Substitutions in a minibinder against an S1 motif domain-containing protein

Target, S1 motif domain-containing protein: MRQGVLMLTDHQECRVTVTAVAPVGVLVDADGDEGFIDQAKLPSWWSDVPHVSVGDRLRAVVLDASRTPPRLSALPGDMRRAETLRRTGQ

Starting minibinder: SEEFEEEFKEIVREARRTGDYVKGFQKALELAKEYVQSSEDPEEAFEIAEAKLDAFFDMMLEALENQ

Structure prediction before any mutation:
């Protein structure tokens, strides 16, 4: 367990590993930091993309680092928006 | 649509009445999927539904943190 080394920041893109699956979403590990992706922020809710399982690796972006755990999204549209915000310093 | 808005409000009210916000969120997810799938403008419907679901999720987190 890493203590006080890294914190996720808004709009950060990261690769995460699913650690738990629940009806409302999934818990993930982002290099030692915990994150949560709610069901509406997973492509599988809106399309025929396969559902994720524990151990799966996903690309994600940080939506709100101030939450405990931080909120993330695996939606491609959110990734594009986050890239724009990073480039503009938002 | 007006029908989506009314059904969503009912889900919120039921969640507040029962305290079962997780079940309410699951119902909201299903309603939002149906709304987007049946909409004449799916991209607009998706943006509306996503905003509603974000608001519900925040409400659910606050309620659970206070339990």
């Amino acid at each position: 367990m890493r203590q006080g080394v890294l914190m996720l920041t808004d709009h950060q893109e990261c690769r995460v590993t699913v650690t738990a699956v629940a009806p409302v979403g999934v818990l993930v590990d982002a290099d030692g930091d915990e994150g949560f992706i709610d069901q509406a922020k997973l492509p599988s809710w809106w399309s025929d993309v396969p559902h994720v399982s524990v151990g799966d690796r996903l690309r994600a972006v940080v939506l709100d680092a101030s939450r405990t755990p931080p909120r993330l999204s695996a939606l491609p549209g959110d990734m594009r928006r986050a890239e724009t915000l990073r480039r503009t310093g938002q | 649509s007006e029908e989506f808005e009314e059904e969503f409000k009912e889900i919120v009210r039921e969640a507040r009445r029962t305290g079962d916000y997780v079940k309410g969120f699951q119902k909201a997810l299903e309603l939002a999927k149906e709304y987007v799938q049946s909409s004449e403008d799916p991209e607009e419907a998706f943006e509306i539904a996503e905003a509603k679901l974000d608001a519900f999720f925040d409400m659910m987190l606050e309620a659970l943190e206070n339990q």

All structures and binding effects here were computed, and experiments might show something different.

1. The first mutant was R16->K/K33->R/E50->N. Binder R16, in helix 1, had no stable target contact, and K33, in helix 2, lay against target W45. E50, in helix 3, formed a salt bridge with target K41 but sat near target D78. Predicted affinity improved over the starting design, and this mutant became the parent, the design on which further substitutions were made. K16 remained out of contact, R33 still met W45, N50 hydrogen-bonded to K41, and binder Q26 shifted from target P23 to V24. The neutral amide may have relieved repulsion from D78, although no substitution was tested alone.

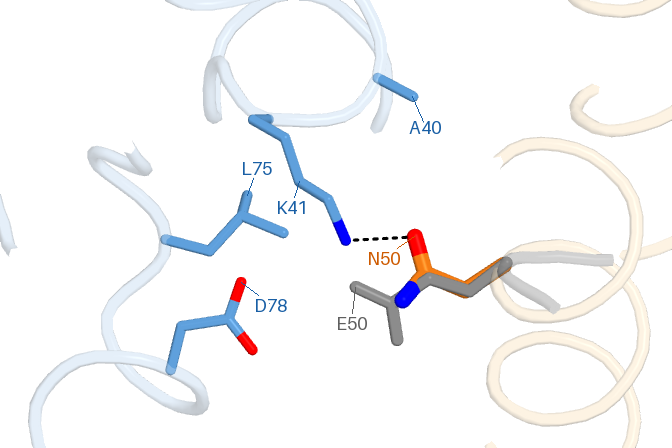
Binder E50->N beside target A40, K41, L75 and D78, with the old side chain gray, the new one orange and target residues blue. In every panel, a dashed line is a polar contact in that particular model; the text goes by what most predictions agree on, which may be fewer bonds.

2. F25->Y/D54->E/L61->F altered helices 2 and 3. F25 rested on target V24 and D38, D54 paired with target K41 and R71 close to D38, and L61 grazed target R67. This mutant was predicted to bind about as well as the parent, which was kept. Y25 added a hydrogen bond to D38, E54 paired with K41 alone, and F61 brushed target T68. Gains around D38 may have offset the lost R71 salt bridge.

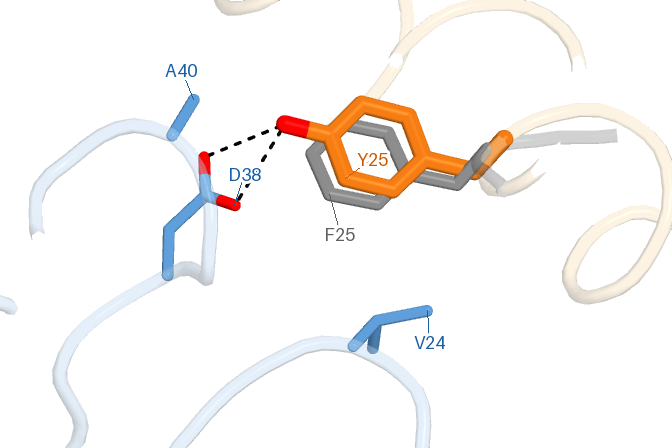
Binder F25->Y with target V24, D38 and A40.

3. R33->M replaced the arginine lying against target W45. Per the model, it probably impaired recognition severely. No reliable bound arrangement emerged. Lysine and arginine had both fitted here, suggesting that the tryptophan ring favored a neighboring positive charge.

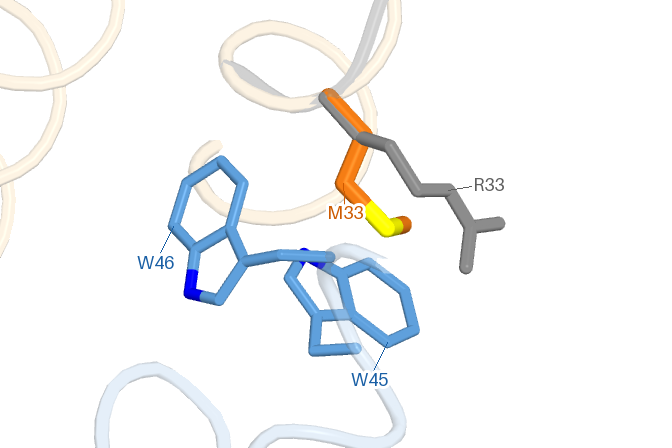
Binder R33->M, overlaid on the parent's pose, with target W45 and W46.

4. E65->I changed a residue near the end of helix 3 with no lasting target contact. Its computed effect was to weaken binding. I65 was also out of contact, and binder Q26 lost its packing against target V24. Direct contacts did not explain the result.

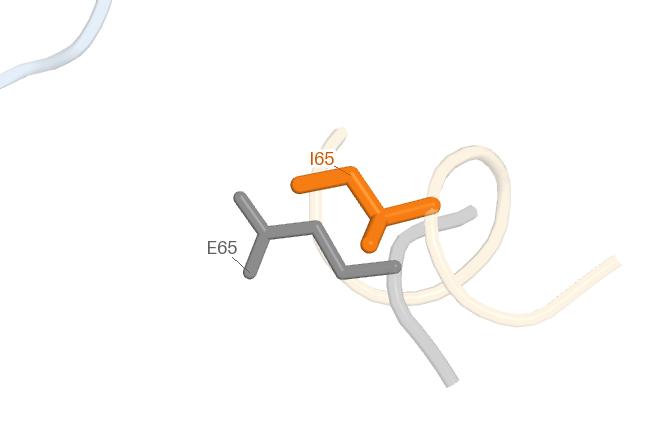
Binder E65->I, with the parent overlaid on the mutant's pose and no target residue near enough to draw.

5. Q26->S shortened the helix 2 side chain that rested on target V24. Predicted affinity fell far below the parent's. S26 only skimmed V24, so serine was probably too small to cover this nonpolar patch.

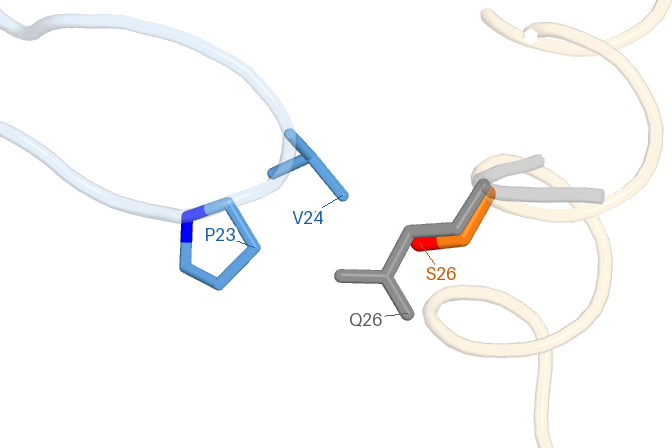
Binder Q26->S with target P23 and V24.

6. L29->Q/R33->L/D58->W changed three contacting residues. L29, in helix 2, nestled against target Q39, A40 and W45, with a backbone hydrogen bond to W45. R33 also touched W45, and D58 formed salt bridges with target R67 and R71. The mutant was modelled as a much weaker binder than the parent. It could not be placed with confidence, and lost nonpolar packing or either lost charge could have been responsible.

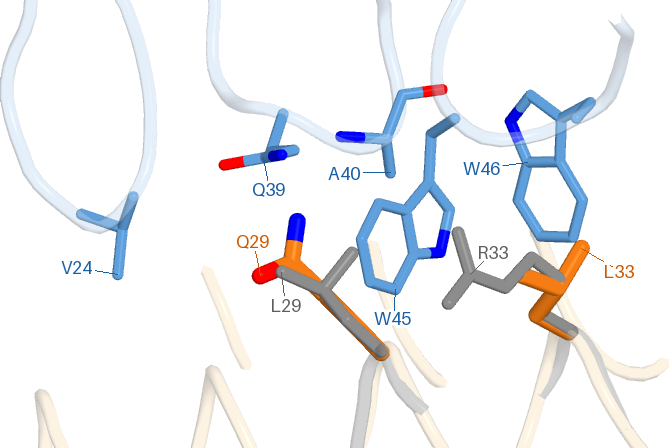
Binder L29->Q/R33->L, overlaid on the parent's pose, with target V24, Q39, A40, W45 and W46.

7. L61->I altered the helix 3 leucine that lightly touched target R67. According to the model, it probably impaired recognition. I61 made no persistent contact, and binder Q26 no longer packed against target V24. Branching nearer the backbone may have left R67 out of reach.

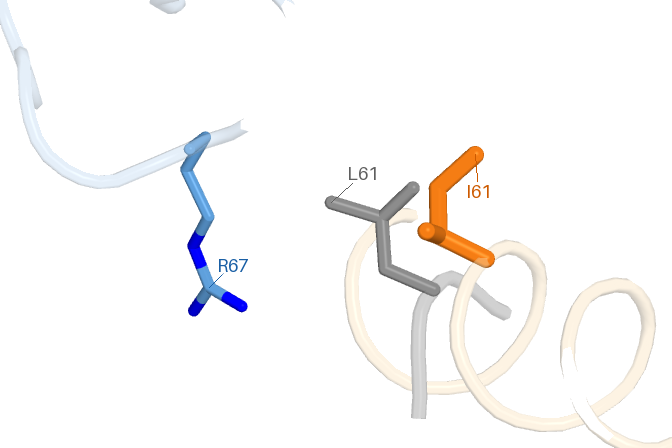
Binder L61->I with target R67.

8. F25->I/R33->M/D54->Y replaced the ring on target V24 and D38, the arginine on target W45, and the acid paired with target K41 and R71. The predicted effect was to weaken binding greatly. No dependable complex was obtained. R33->M had been similarly damaging alone, so the other two substitutions could not be judged.

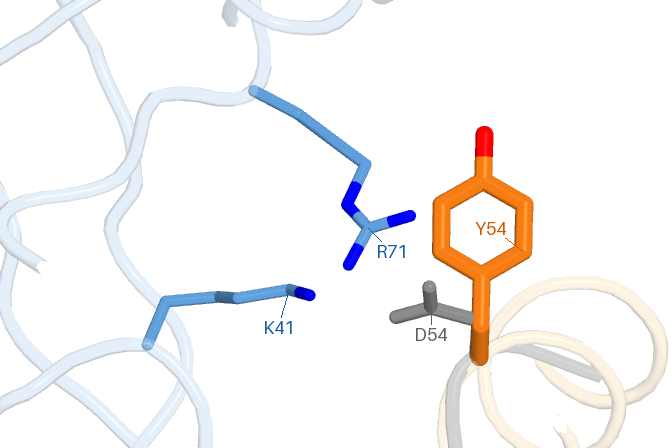
Binder D54->Y, overlaid on the parent's pose, with target K41 and R71.

9. L29->F enlarged the side chain seated against target Q39, A40 and W45. Computed affinity diminished relative to the parent. F29 kept those neighbors and reached target W46, but lost the backbone hydrogen bond to W45. Binder F25 gained contact with target Q39, and binder Q26 hydrogen-bonded to the backbone of target P23. However, binder E30 and R33 both left W45, with R33 moving to W46. The ring apparently disturbed the packing around W45 at a cost the new contacts did not repay.

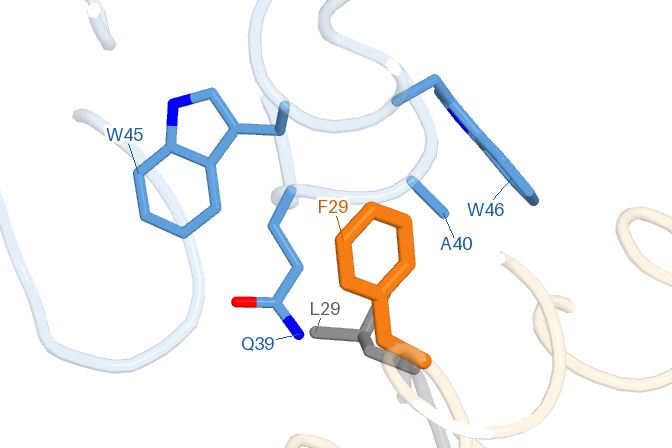
Binder L29->F with target Q39, A40, W45 and W46.

10. L29->E put an acid in place of the same leucine, beside target Q39, A40 and W45. This mutant was predicted to be a far weaker binder than the parent. Its placement was uncertain, plausibly because burying a charge against alanine and tryptophan is costly.

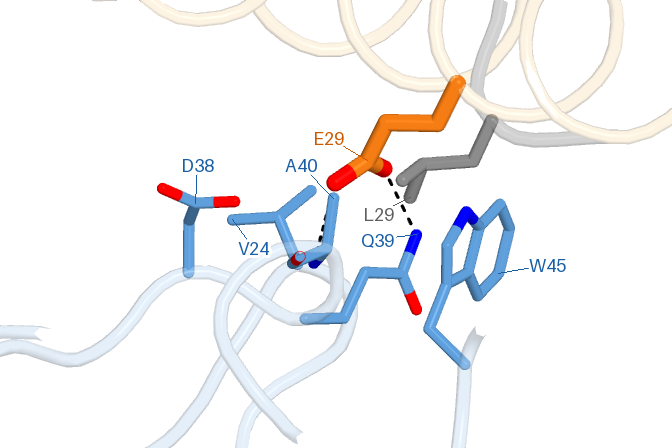
Binder L29->E with target V24, D38, Q39, A40 and W45.

11. A32->S/F46->R/E47->S replaced two residues packed against target W46, A32 in helix 2 and F46 in helix 3, along with E47, which just reached target R81. Per the model, recognition was probably impaired. S32 and R46 still met W46, but S47 made no stable contact. Binder N50 lost its hydrogen bond to target K41, and binder Q26 came off target V24. More polar surroundings may have suited W46 less well, though the substitutions were not separated.

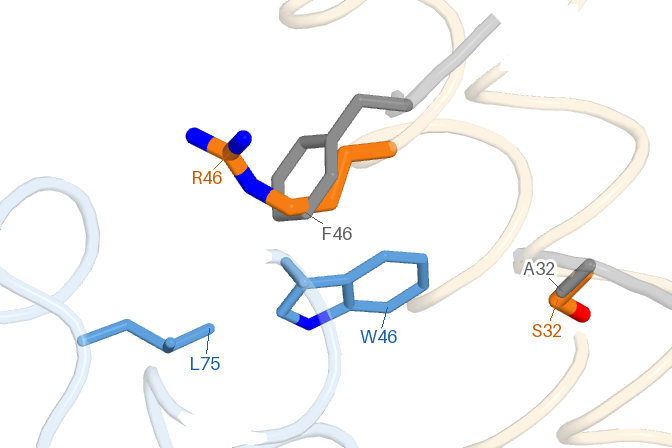
Binder A32->S/F46->R with target W46 and L75.

12. V22->Q/N50->P/L61->M changed V22, in helix 2 at the fringe of target P23 and V24, together with the asparagine bonded to target K41 and the leucine near target R67. The modelled effect was to weaken binding sharply. Contacts could not be assigned reliably. Proline may have distorted helix 3 besides removing the hydrogen bond, but its share was not isolated.

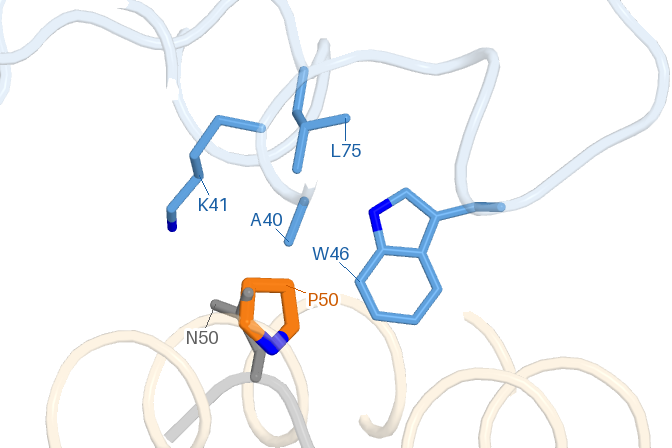
Binder N50->P with target A40, K41, W46 and L75.

13. E30->L/R33->K/F46->D involved both target tryptophans, with E30 and R33 touching W45 and F46 touching W46. Predicted affinity dropped steeply from the parent's. No well-defined complex resulted. The starting design had accommodated K33, so a charge beside W46 or the loss of E30 seemed the likelier cause.

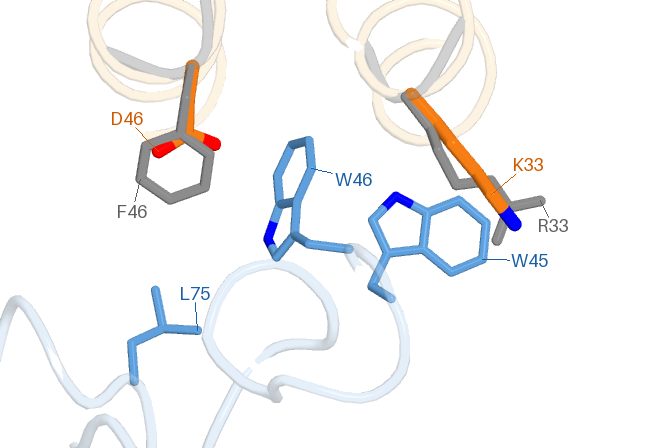
Binder R33->K/F46->D, overlaid on the parent's pose, with target W45, W46 and L75.

14. R33->N exchanged the arginine on target W45 for a short, neutral amide. The mutant was computed to bind much more weakly than the parent. The model found no convincing placement. Together with R33->M, this suggested that neither polarity nor length sufficed without a positive charge.

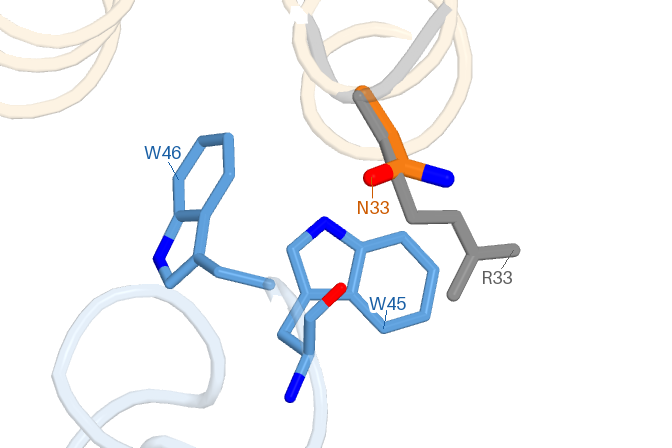
Binder R33->N, overlaid on the parent's pose, with target W45 and W46.

15. V36->I added one carbon to the helix 2 side chain against target W46. The model indicated that recognition was probably badly impaired. The binding geometry was unresolved, but so large a response hinted at little spare room beside W46.

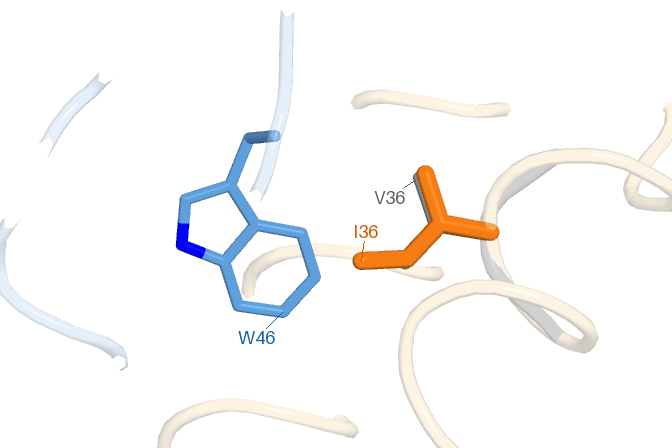
Binder V36->I, overlaid on the parent's pose, with target W46.

16. Q26->L replaced the glutamine on target V24 with a nonpolar residue of similar size. Its predicted effect was to strengthen binding, and the mutant became the parent. L26 covered both target P23 and V24, whereas glutamine had packed against one or the other. Taken with Q26->S, this suggested that the patch rewarded both reach and hydrophobicity.

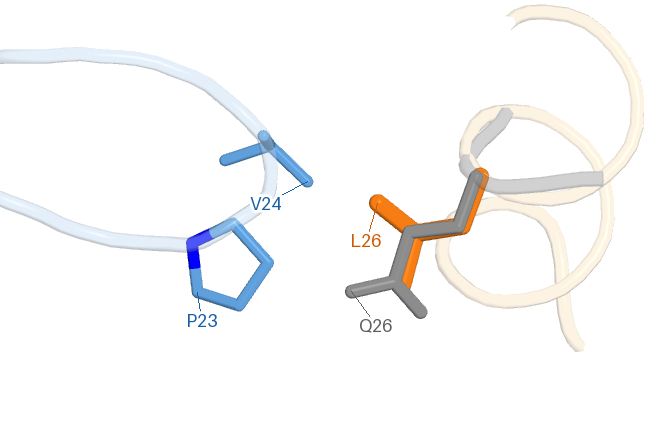
Binder Q26->L with target P23 and V24.

17. V22->I enlarged a valine in marginal contact with target V24. Predicted affinity was greatly diminished versus the new parent. No trustworthy pose emerged. Crowding was possible, but the slight original contact did not explain a loss this large.

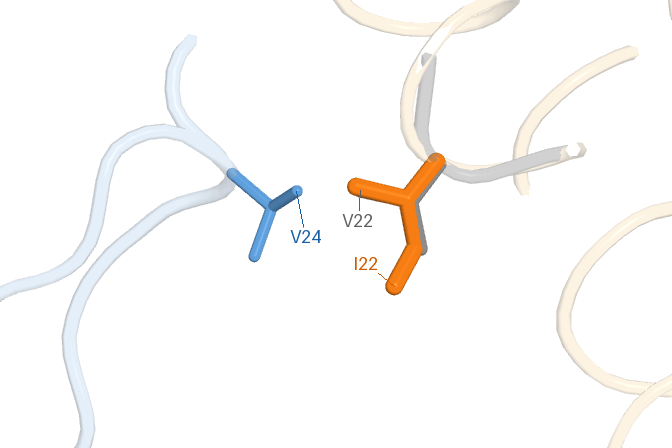
Binder V22->I, overlaid on the parent's pose, with target V24.

18. V12->P/A32->S/F57->E spanned all three helices. V12 had no regular target contact, A32 touched target W46, and F57 lay across target F36, D38 and R71. The mutant was modelled as a far weaker binder than the parent. Its position on the target was undetermined. Glutamate would have traded aromatic packing for a like charge near D38, and proline could have disrupted helix 1, but neither effect was isolated.

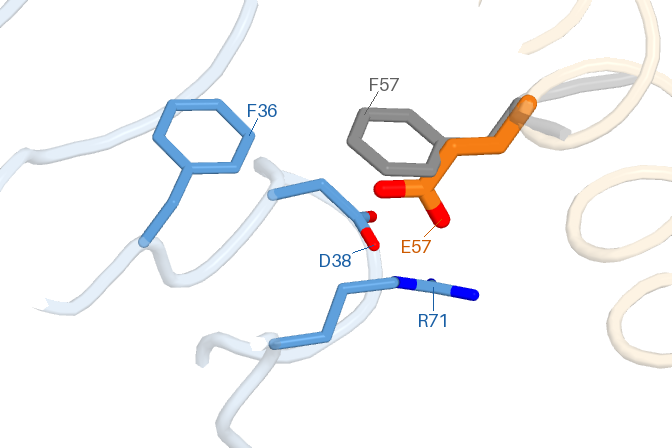
Binder F57->E, overlaid on the parent's pose, with target F36, D38 and R71.

The best design was mutant 16, which carried R16->K/Q26->L/K33->R/E50->N and was predicted to bind far better than the starting design, with a confidently modelled interface.

Final sequence: SEEFEEEFKEIVREAKRTGDYVKGFLKALELAREYVQSSEDPEEAFEIANAKLDAFFDMMLEALENQ

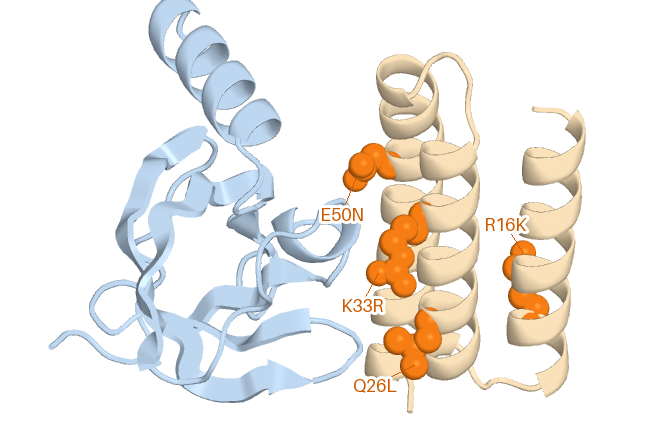
The final complex, with the target pale blue, the binder pale orange and side chains that differ from the start as orange spheres.

Overall, the predictions favored close nonpolar packing on two target patches. Binder F25 and L26 covered the patch at target P23 and V24, with leucine the best residue tried at position 26. At the target tryptophans, binder L29, E30 and R33 met W45, while binder A32, V36, F46 and L53 surrounded W46. Position 33 favored a long, positively charged side chain, and the final arginine also hydrogen-bonded to the W45 backbone.

Along helix 3, the favored design placed aromatic F57 on target F36, D38 and R71, and L61 on target R67. Its acids matched the target's basic residues: E47 with R81, D54 with K41 and R71, and D58 with R67 and R71. Neutral N50 engaged target K41 without bringing a negative charge near target D78. The predictions argued against an uncharged residue at binder position 33, an acid or bulky ring at 29, serine at 26, and isoleucine at 22, 36, 61 or 65. Helical prolines and charges at 46 or 57 also appeared unfavorable, although they were tested only alongside other substitutions.